A helical surface that mixes acidic side chains with nonpolar ones poses a chemical problem: a binder must cover the greasy patches without stranding charged groups away from water. The surface here belongs to a DUF47 family protein from Euryarchaeota, and the binder is a nanobody. Every structure and effect on binding described below is a computed estimate, and none has been measured.

Target sequence: MRCTICMVTASAVLEFLGKLVPGYDYRSKMSRLNTDRSVREKLVRELRKSATNLKEVSDLAYRDGRREVVDHIKDVLKGIDLFTVEIEGAPFGQSPLLKTDNVSDDDIDHMIEFDRQLALSLEIITKTSELVYEHVLKGETSDIVMQVRKVKKELDLMKNTFSDRLDYFMKR

Starting nanobody: QVQLVESGGGLVQVGGSLRLSCVVSGSISNILAIGWYRQAPGKRREMVADILSLGVAMYAGSVKGRFTISRDNAKKTSYLQMNNVKPEDTGVYYCRLFGRRLYWGQGTQVTVSS

Backbone model:
């Protein structure tokens, strides 16, 4: 077995992904399908938690007459709903890369890089949504629109990355 | 055709500084990350640093605090600033681009002399 380049990804990256997705491993063929499933499930679970926080912010902003905040949050919430449906409906278990005995070191590194970008965007969305929620509870409402737009930007990046990831996993 | 061309390698004294550049040429749509890897004689290629499209950088523990990665999207260039270099930093440094496909540069030699 010779997987030096995929394993030369800094241990900090693998530790980061392993904390987010327990048992993260694309090297073992059996683990690849479980890893892909766990990444998708983590994305959906965390996005839904962020949506819950943002729904509460939207309700509070509506009561305070802050229509611009409500509108930006509704846009994000619609984006989350559509994206989580897309993730759950995406082909699973059909990827040649996940089933092959002959996966290259570069392929493994590339699969890791997709997941790292998704995980970092997810972390930004999660932390930003929690920050916005905490600020609203304290009555600190400046920046809310800017922070919600940051979430939308990260969500759009995640959608593009997931689409590219799916295409990559399905290549022969 | 996408090509990655590294430059800036050479001989540098221990404790010195060197700046590597990686220029991306050709048509490319979505760049996930640009990274720097190195390979010392008799060793496996290892990650040194990379930087995501969001500007988030990650470093190998052995170079953290000494090396800085950056990117200039207008010039389609990544830089690796190497400060306080050590003999262990000797090797061939490669640029790697993660997009829809993975691309490697040709490598540039860095030699740290005492």
């Amino acid at each position: 077995m010779r997987c030096t380049i995929c394993m030369v990804t800094a241990s900090a990256v693998l530790e980061f992904l392993g904390k987010l997705v327990p048992g993260y491993d694309y090297r073992s063929k059996m683990s690849r399908l479980n890893t892909d499933r766990s990444v998708r499930e983590k994305l959906v679970r965390e996005l839904r938690k962020s949506a819950t926080n943002l729904k509460e912010v939207s309700d509070l902003a509506y009561r305070d007459g802050r229509r611009e905040v409500v509108d930006h949050i509704k846009d994000v919430l619609k984006g989350i709903d559509l994206f989580t449906v897309e993730i759950e409906g995406a082909p699973f278990g059909q990827s040649p890369l996940l089933k092959t005995d002959n996966v290259s070191d570069d392929d493994i590194d590339h699969m890791i890089e997709f997941d790292r970008q998704l995980a970092l965007s997810l972390e930004i969305i999660t932390k930003t949504s929690e920050l916005v929620y905490e600020h609203v509870l304290k009555g600190e409402t400046s920046d809310i629109v800017m922070q919600v737009r940051k979430v939308k930007k990260e969500l759009d990046l995640m959608k593009n990355t997931f689409s590219d990831r799916l295409d990559y996993f399905m290549k022969r | 055709q996408v090509q990655l061309v590294e430059s800036g390698g050479g001989l540098v004294q221990v404790g010195g500084s060197l700046r590597l550049s990686c220029v991306v040429s050709g048509s490319i749509s979505n760049i996930l990350a640009i990274g720097w890897y190195r390979q010392a004689p008799g060793k496996r290629r290892e990650m040194v640093a990379d930087i995501l499209s969001l500007g988030v950088a990650m470093y190998a523990g052995s170079v953290k605090g000494r090396f800085t990665i950056s990117r200039d999207n207008a010039k389609k260039t990544s830089y690796l600033q190497m400060n306080n270099v050590k003999p262990e930093d000797t090797g061939v440094y490669y640029c790697r681009l993660f997009g829809r496909r993975l691309y490697w540069g040709q490598g540039t030699q860095v030699t740290v002399s005492s």

Residues are numbered sequentially along each chain, without an antibody numbering scheme. Each variant alters the nanobody and is compared with the baseline, the best design up to that point, which is initially the starting sequence.

The variant L54I+L102I replaces two leucines: Leu54 in CDR2, resting on the target's Glu154 and Leu157, and Leu102 in CDR3, resting on its Asp106 and His110. Predicted affinity decreases. No reliable binding pose emerges, and the loss cannot be assigned to either replacement alone.

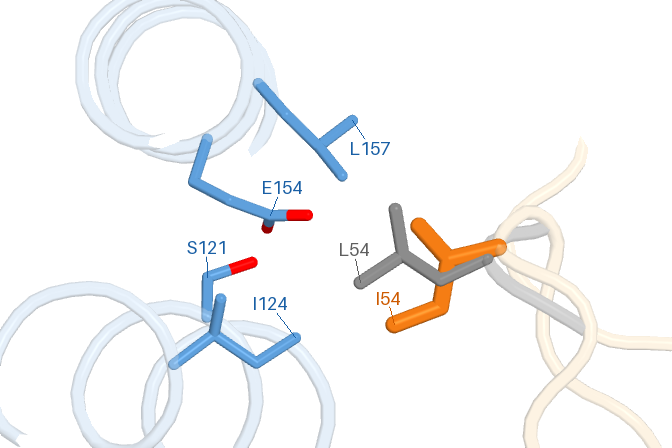
L54I overlaid on the baseline pose near Ser121, Ile124, Glu154 and Leu157, with the old side chain gray, the new one orange and target residues blue. The close-ups each come from a single predicted structure, whose polar contacts are dashed; the discussion ignores those that don't recur across predictions.

F98P removes a CDR3 ring that lies against the target's Asp109, His110 and Glu113. The variant is inferior by the score, and its placement is uncertain. Proline offers less surface and constrains the backbone, either of which could unsettle the loop.

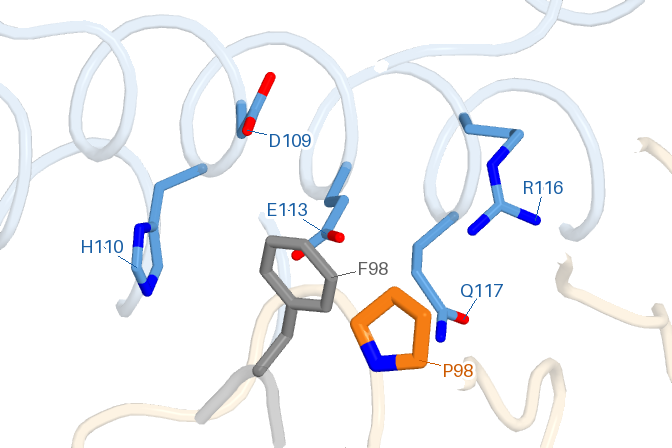
F98P with target residues Asp109, His110, Glu113, Arg116 and Gln117.

In CDR1, Leu32 contacts the target's Phe114 and Gln117. With L32Q, predicted affinity decreases. The complex cannot be modelled with confidence; possibly the amide gives up nonpolar contact without finding a compensating partner.

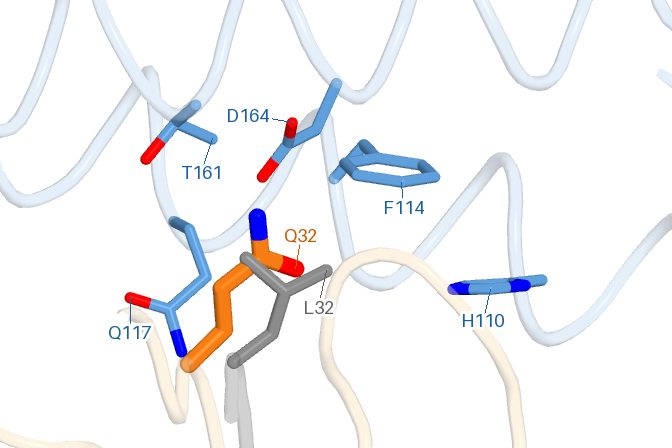
L32Q with target residues His110, Phe114, Gln117, Thr161 and Asp164.

L32T+S53L changes the same leucine together with Ser53 of CDR2, which only grazes the target's Gln117 and Leu157. This pair is inferior by the score and has no dependable pose. Threonine may be too short or leucine awkwardly placed, but the effects are not separated.

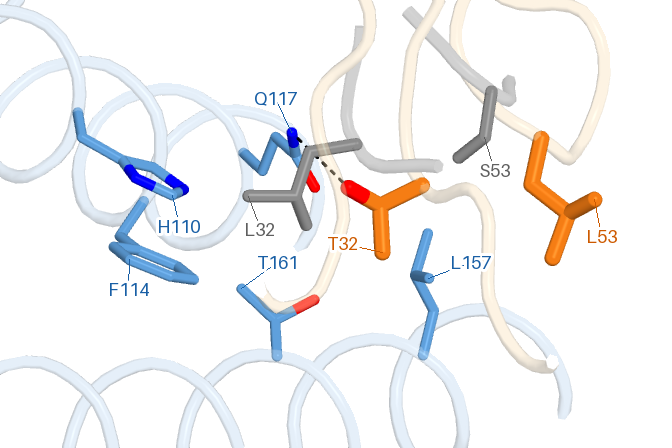
L32T+S53L with target residues His110, Phe114, Gln117, Leu157 and Thr161.

F98L puts an aliphatic group in place of the ring that meets the target's Asp109, His110 and Glu113. Predicted affinity decreases, and the nanobody's position becomes doubtful. Hydrophobic character alone apparently does not substitute for the flat face of phenylalanine.

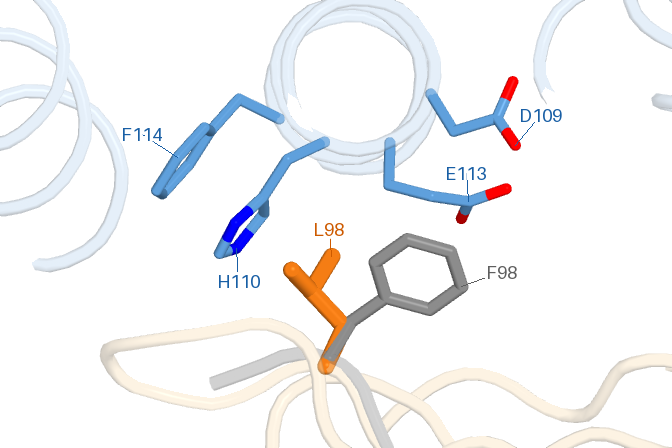
F98L overlaid on the baseline pose near target residues Asp109, His110, Glu113 and Phe114.

L32R places a long cation where leucine touches the target's Phe114 and Gln117. Predicted affinity increases greatly, and this variant becomes the baseline. Arg32 forms a salt bridge with the target's Asp164 and hydrogen bonds to Thr161 and the backbone of Asn160. The nanobody also shifts: its Arg96 exchanges the target's Asp106 and Asp109 for Glu113, its Met58 reaches Leu120, and its Asn30 loses a hydrogen bond to Asp164. Arginine probably succeeds by combining reach, positive charge and several hydrogen bond donors.

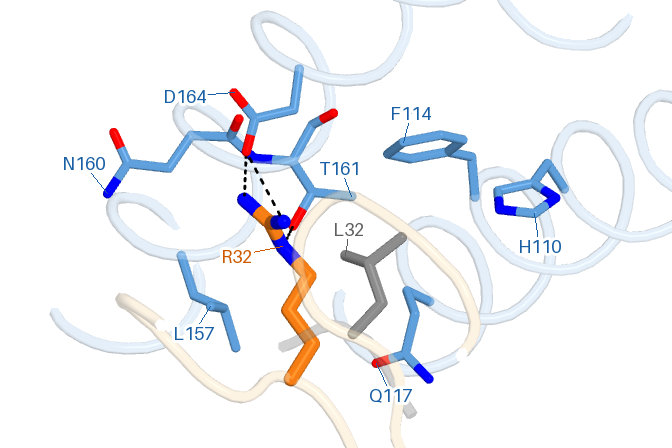
L32R with target residues His110, Phe114, Gln117, Leu157, Asn160, Thr161 and Asp164.

R32E+R101V reverses that charge and also replaces Arg101 of CDR3, which pairs with the target's Asp106 and contacts His110 and Tyr168. The result is far inferior by the score, with no credible pose. Glutamate would plausibly be repelled by the target's Asp164, although the loss of Arg101 may contribute.

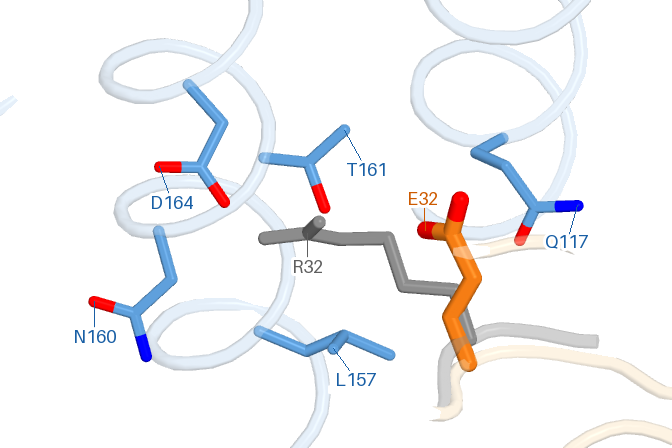
R32E overlaid on the baseline pose near target residues Gln117, Leu157, Asn160, Thr161 and Asp164.

Arg100 in CDR3 also forms a salt bridge with the target's Asp164. When R100H is made, predicted affinity decreases. Histidine keeps a hydrogen bond to that aspartate, but the nanobody's Arg32 loses its bond to the Asn160 backbone and its Arg101 parts from Asp106. A shorter, mostly neutral ring seems a poorer partner for the carboxylate.

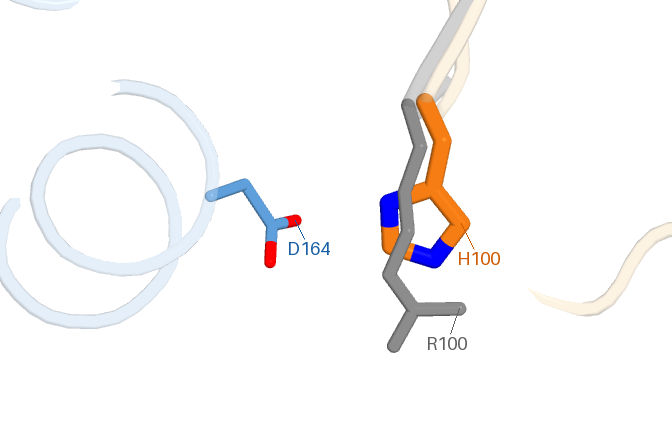
R100H with target residue Asp164.

L102I, now made alone, alters a residue that in this baseline touches the target's Asp109 and His110 and hydrogen bonds to His110 through the backbone. The variant is superior by the score and is carried forward. Isoleucine keeps the same contacts, while the nanobody's Arg101 loses its salt bridge to Asp106, so the contacts do not explain the gain. The earlier loss with L54I+L102I involved both a second replacement and a different baseline.

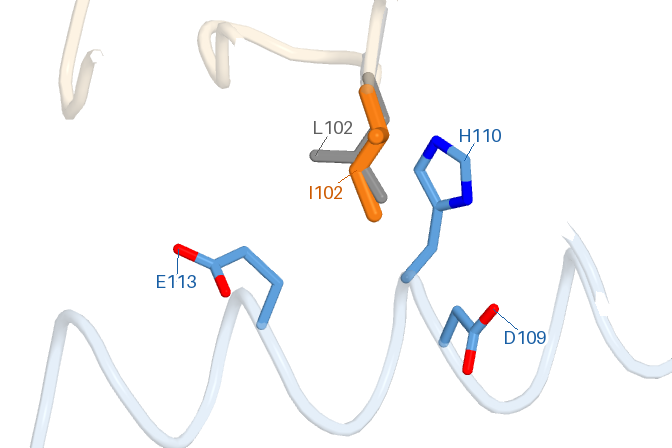
L102I with target residues Asp109, His110 and Glu113.

R100L+R101K replaces adjacent arginines, the first paired with the target's Asp164 and the second lying against Tyr168. Predicted affinity decreases sharply. Leu100 still touches Asp164 but cannot balance its charge, and Lys101 leaves Tyr168 and merely brushes His110. Both losses probably matter, in unknown proportion.

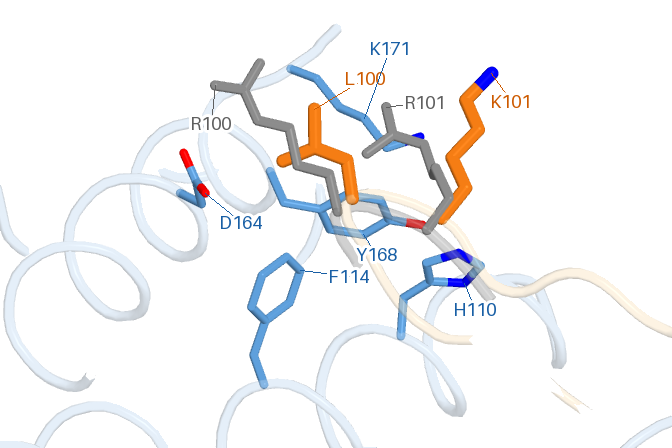
R100L+R101K with target residues His110, Phe114, Asp164, Tyr168 and Lys171.

R32W substitutes an indole for the arginine that engages the target's Gln117, Asn160, Thr161 and Asp164. By the score it is far inferior, and no trustworthy pose is found. Size alone seems insufficient here, since tryptophan lacks arginine's charge and flexibility.

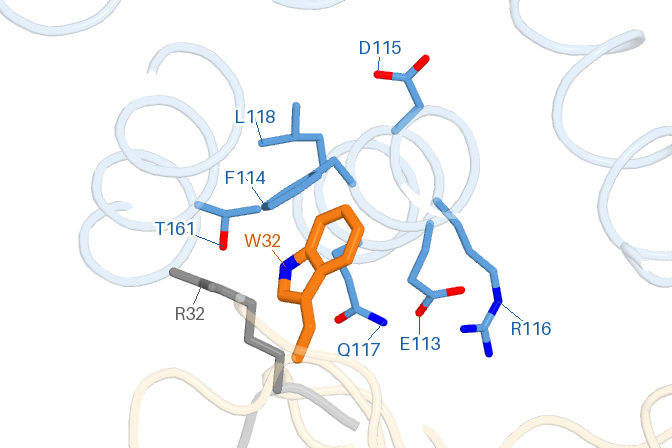
R32W overlaid on the baseline pose near target residues Glu113, Phe114, Asp115, Arg116, Gln117, Leu118 and Thr161.

Asp50 in CDR2 has mixed surroundings, forming a salt bridge with the target's Arg116 while sitting near the like charge of Glu113. D50T removes its charge, and predicted affinity decreases steeply. With the pose unresolved, the likely inference is that the salt bridge is worth more than the repulsion costs.

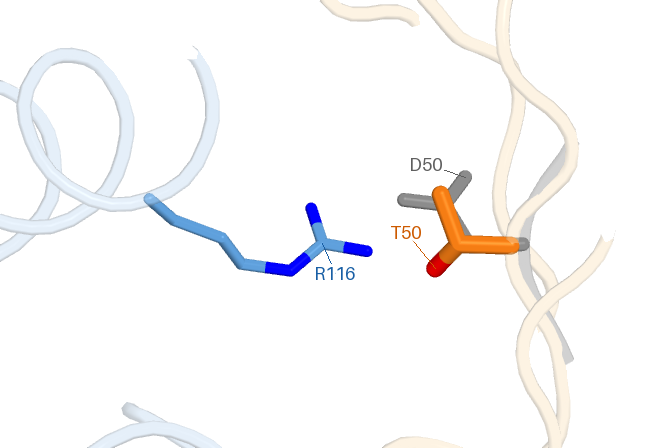
D50T overlaid on the baseline pose near target residue Arg116.

F98Y adds a hydroxyl to the ring, which now lies on the target's Glu113, Phe114 and Gln117. The variant is far inferior by the score and lacks a convincing pose. The site may have neither room nor a hydrogen bonding partner for the extra oxygen.

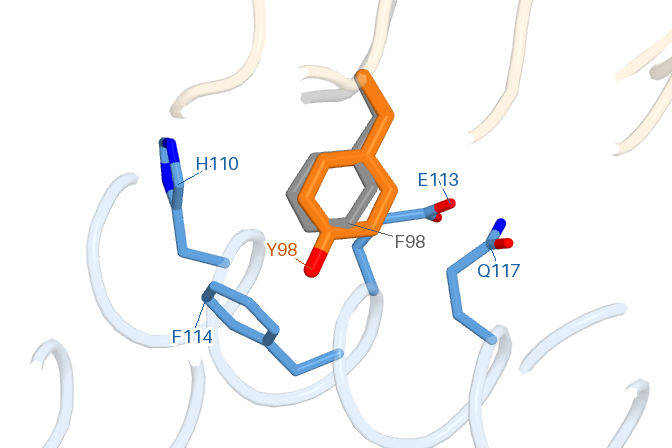
F98Y overlaid on the baseline pose near target residues His110, Glu113, Phe114 and Gln117.

F98A trims the same side chain to a methyl group, too short to span those three target residues. Predicted affinity decreases greatly, again without a settled pose. Taken with proline, leucine and tyrosine, this suggests a close fit to phenylalanine itself.

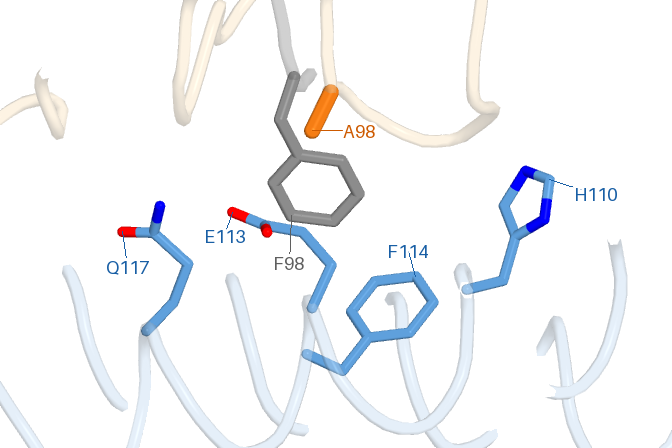
F98A with target residues His110, Glu113, Phe114 and Gln117.

L52D+S53R introduces opposite charges into CDR2, where Leu52 rests on the target's Leu120 and Ser53 scarcely reaches Leu157. Predicted affinity increases, making this the baseline. Arg53 lies along the target's Leu120, hydrogen bonds to Ser121 and forms a salt bridge with Glu154, whereas Asp52 only skims Arg116 and Leu120. The pose adjusts, bringing the nanobody's Leu54 onto Leu120 and moving its Asp50 clear of Glu113, at the cost of some Arg32 contacts. The new arginine offers a plausible explanation, but its contribution is not isolated.

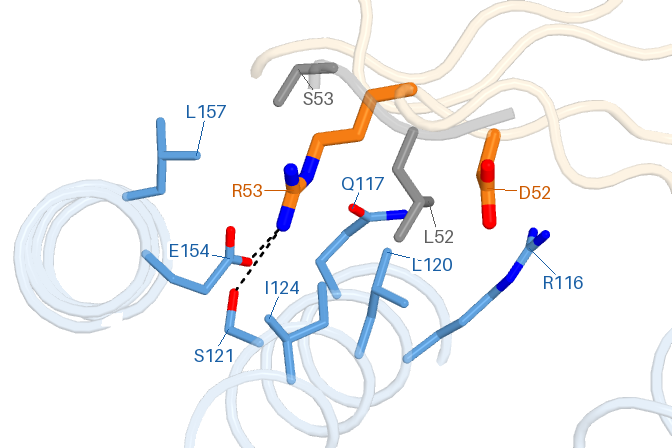
L52D+S53R with target residues Arg116, Gln117, Leu120, Ser121, Ile124, Glu154 and Leu157.

R101H shortens the CDR3 side chain that lies against the target's His110 and Tyr168. The variant is inferior by the score. Histidine makes only glancing contact with both, and the nanobody's Arg53 slips off Leu120 as Asp52 settles onto it. Arginine's length probably helps it cover the two target rings.

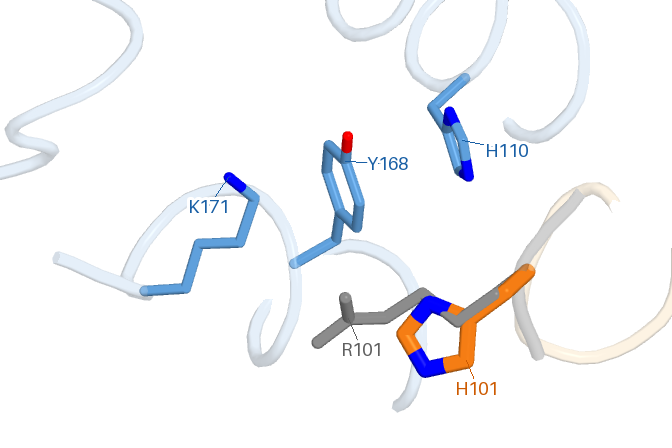
R101H with target residues His110, Tyr168 and Lys171.

D52S removes the carboxylate that lightly touches the target's Arg116 and Leu120. Predicted affinity decreases. Ser52 hardly meets Leu120, the nanobody's Arg53 and Leu54 both lose their packing against it, and its Asp50 again approaches Glu113. Asp52 may therefore help position the loop despite making little direct contact.

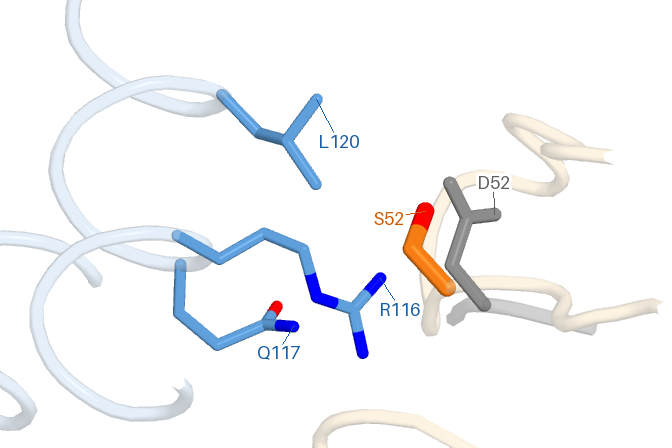
D52S with target residues Arg116, Gln117 and Leu120.

The best design overall carries L32R+L52D+S53R+L102I. Its interface is modelled with confidence, and its predicted affinity is far above that of the starting nanobody.

Final nanobody: QVQLVESGGGLVQVGGSLRLSCVVSGSISNIRAIGWYRQAPGKRREMVADIDRLGVAMYAGSVKGRFTISRDNAKKTSYLQMNNVKPEDTGVYYCRLFGRRIYWGQGTQVTVSS

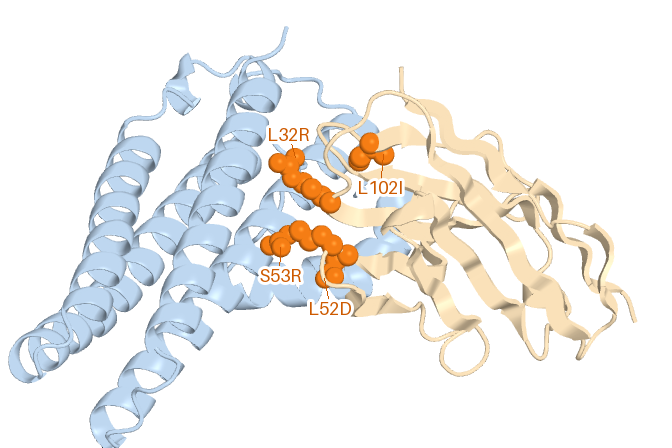
The whole final complex, with the target pale blue, the nanobody pale orange and side chains that differ from the start as orange spheres.

For this target, the predictions favor long cations directed at its carboxylates: the nanobody's Arg32 at Asp164, Arg100 at Asp164 and Asp167, and Arg53 at Glu154, the last in company with Asp52. Arg96 pairs with Glu113 in the same way, although it is never varied. Charge should be matched locally, because the target's Arg116 appears to need the nanobody's Asp50.

Around these ion pairs, the predictions favor close packing: the nanobody's Phe98 on Glu113, Phe114 and Gln117, its Arg101 on His110 and Tyr168, its Ile102 beside His110, and its Leu54 on Leu120. They argue against neutral or acidic replacements for the arginines facing Asp164, a shorter side chain at nanobody position 101, removal of the acid at position 50 or 52, and even conservative changes to Phe98.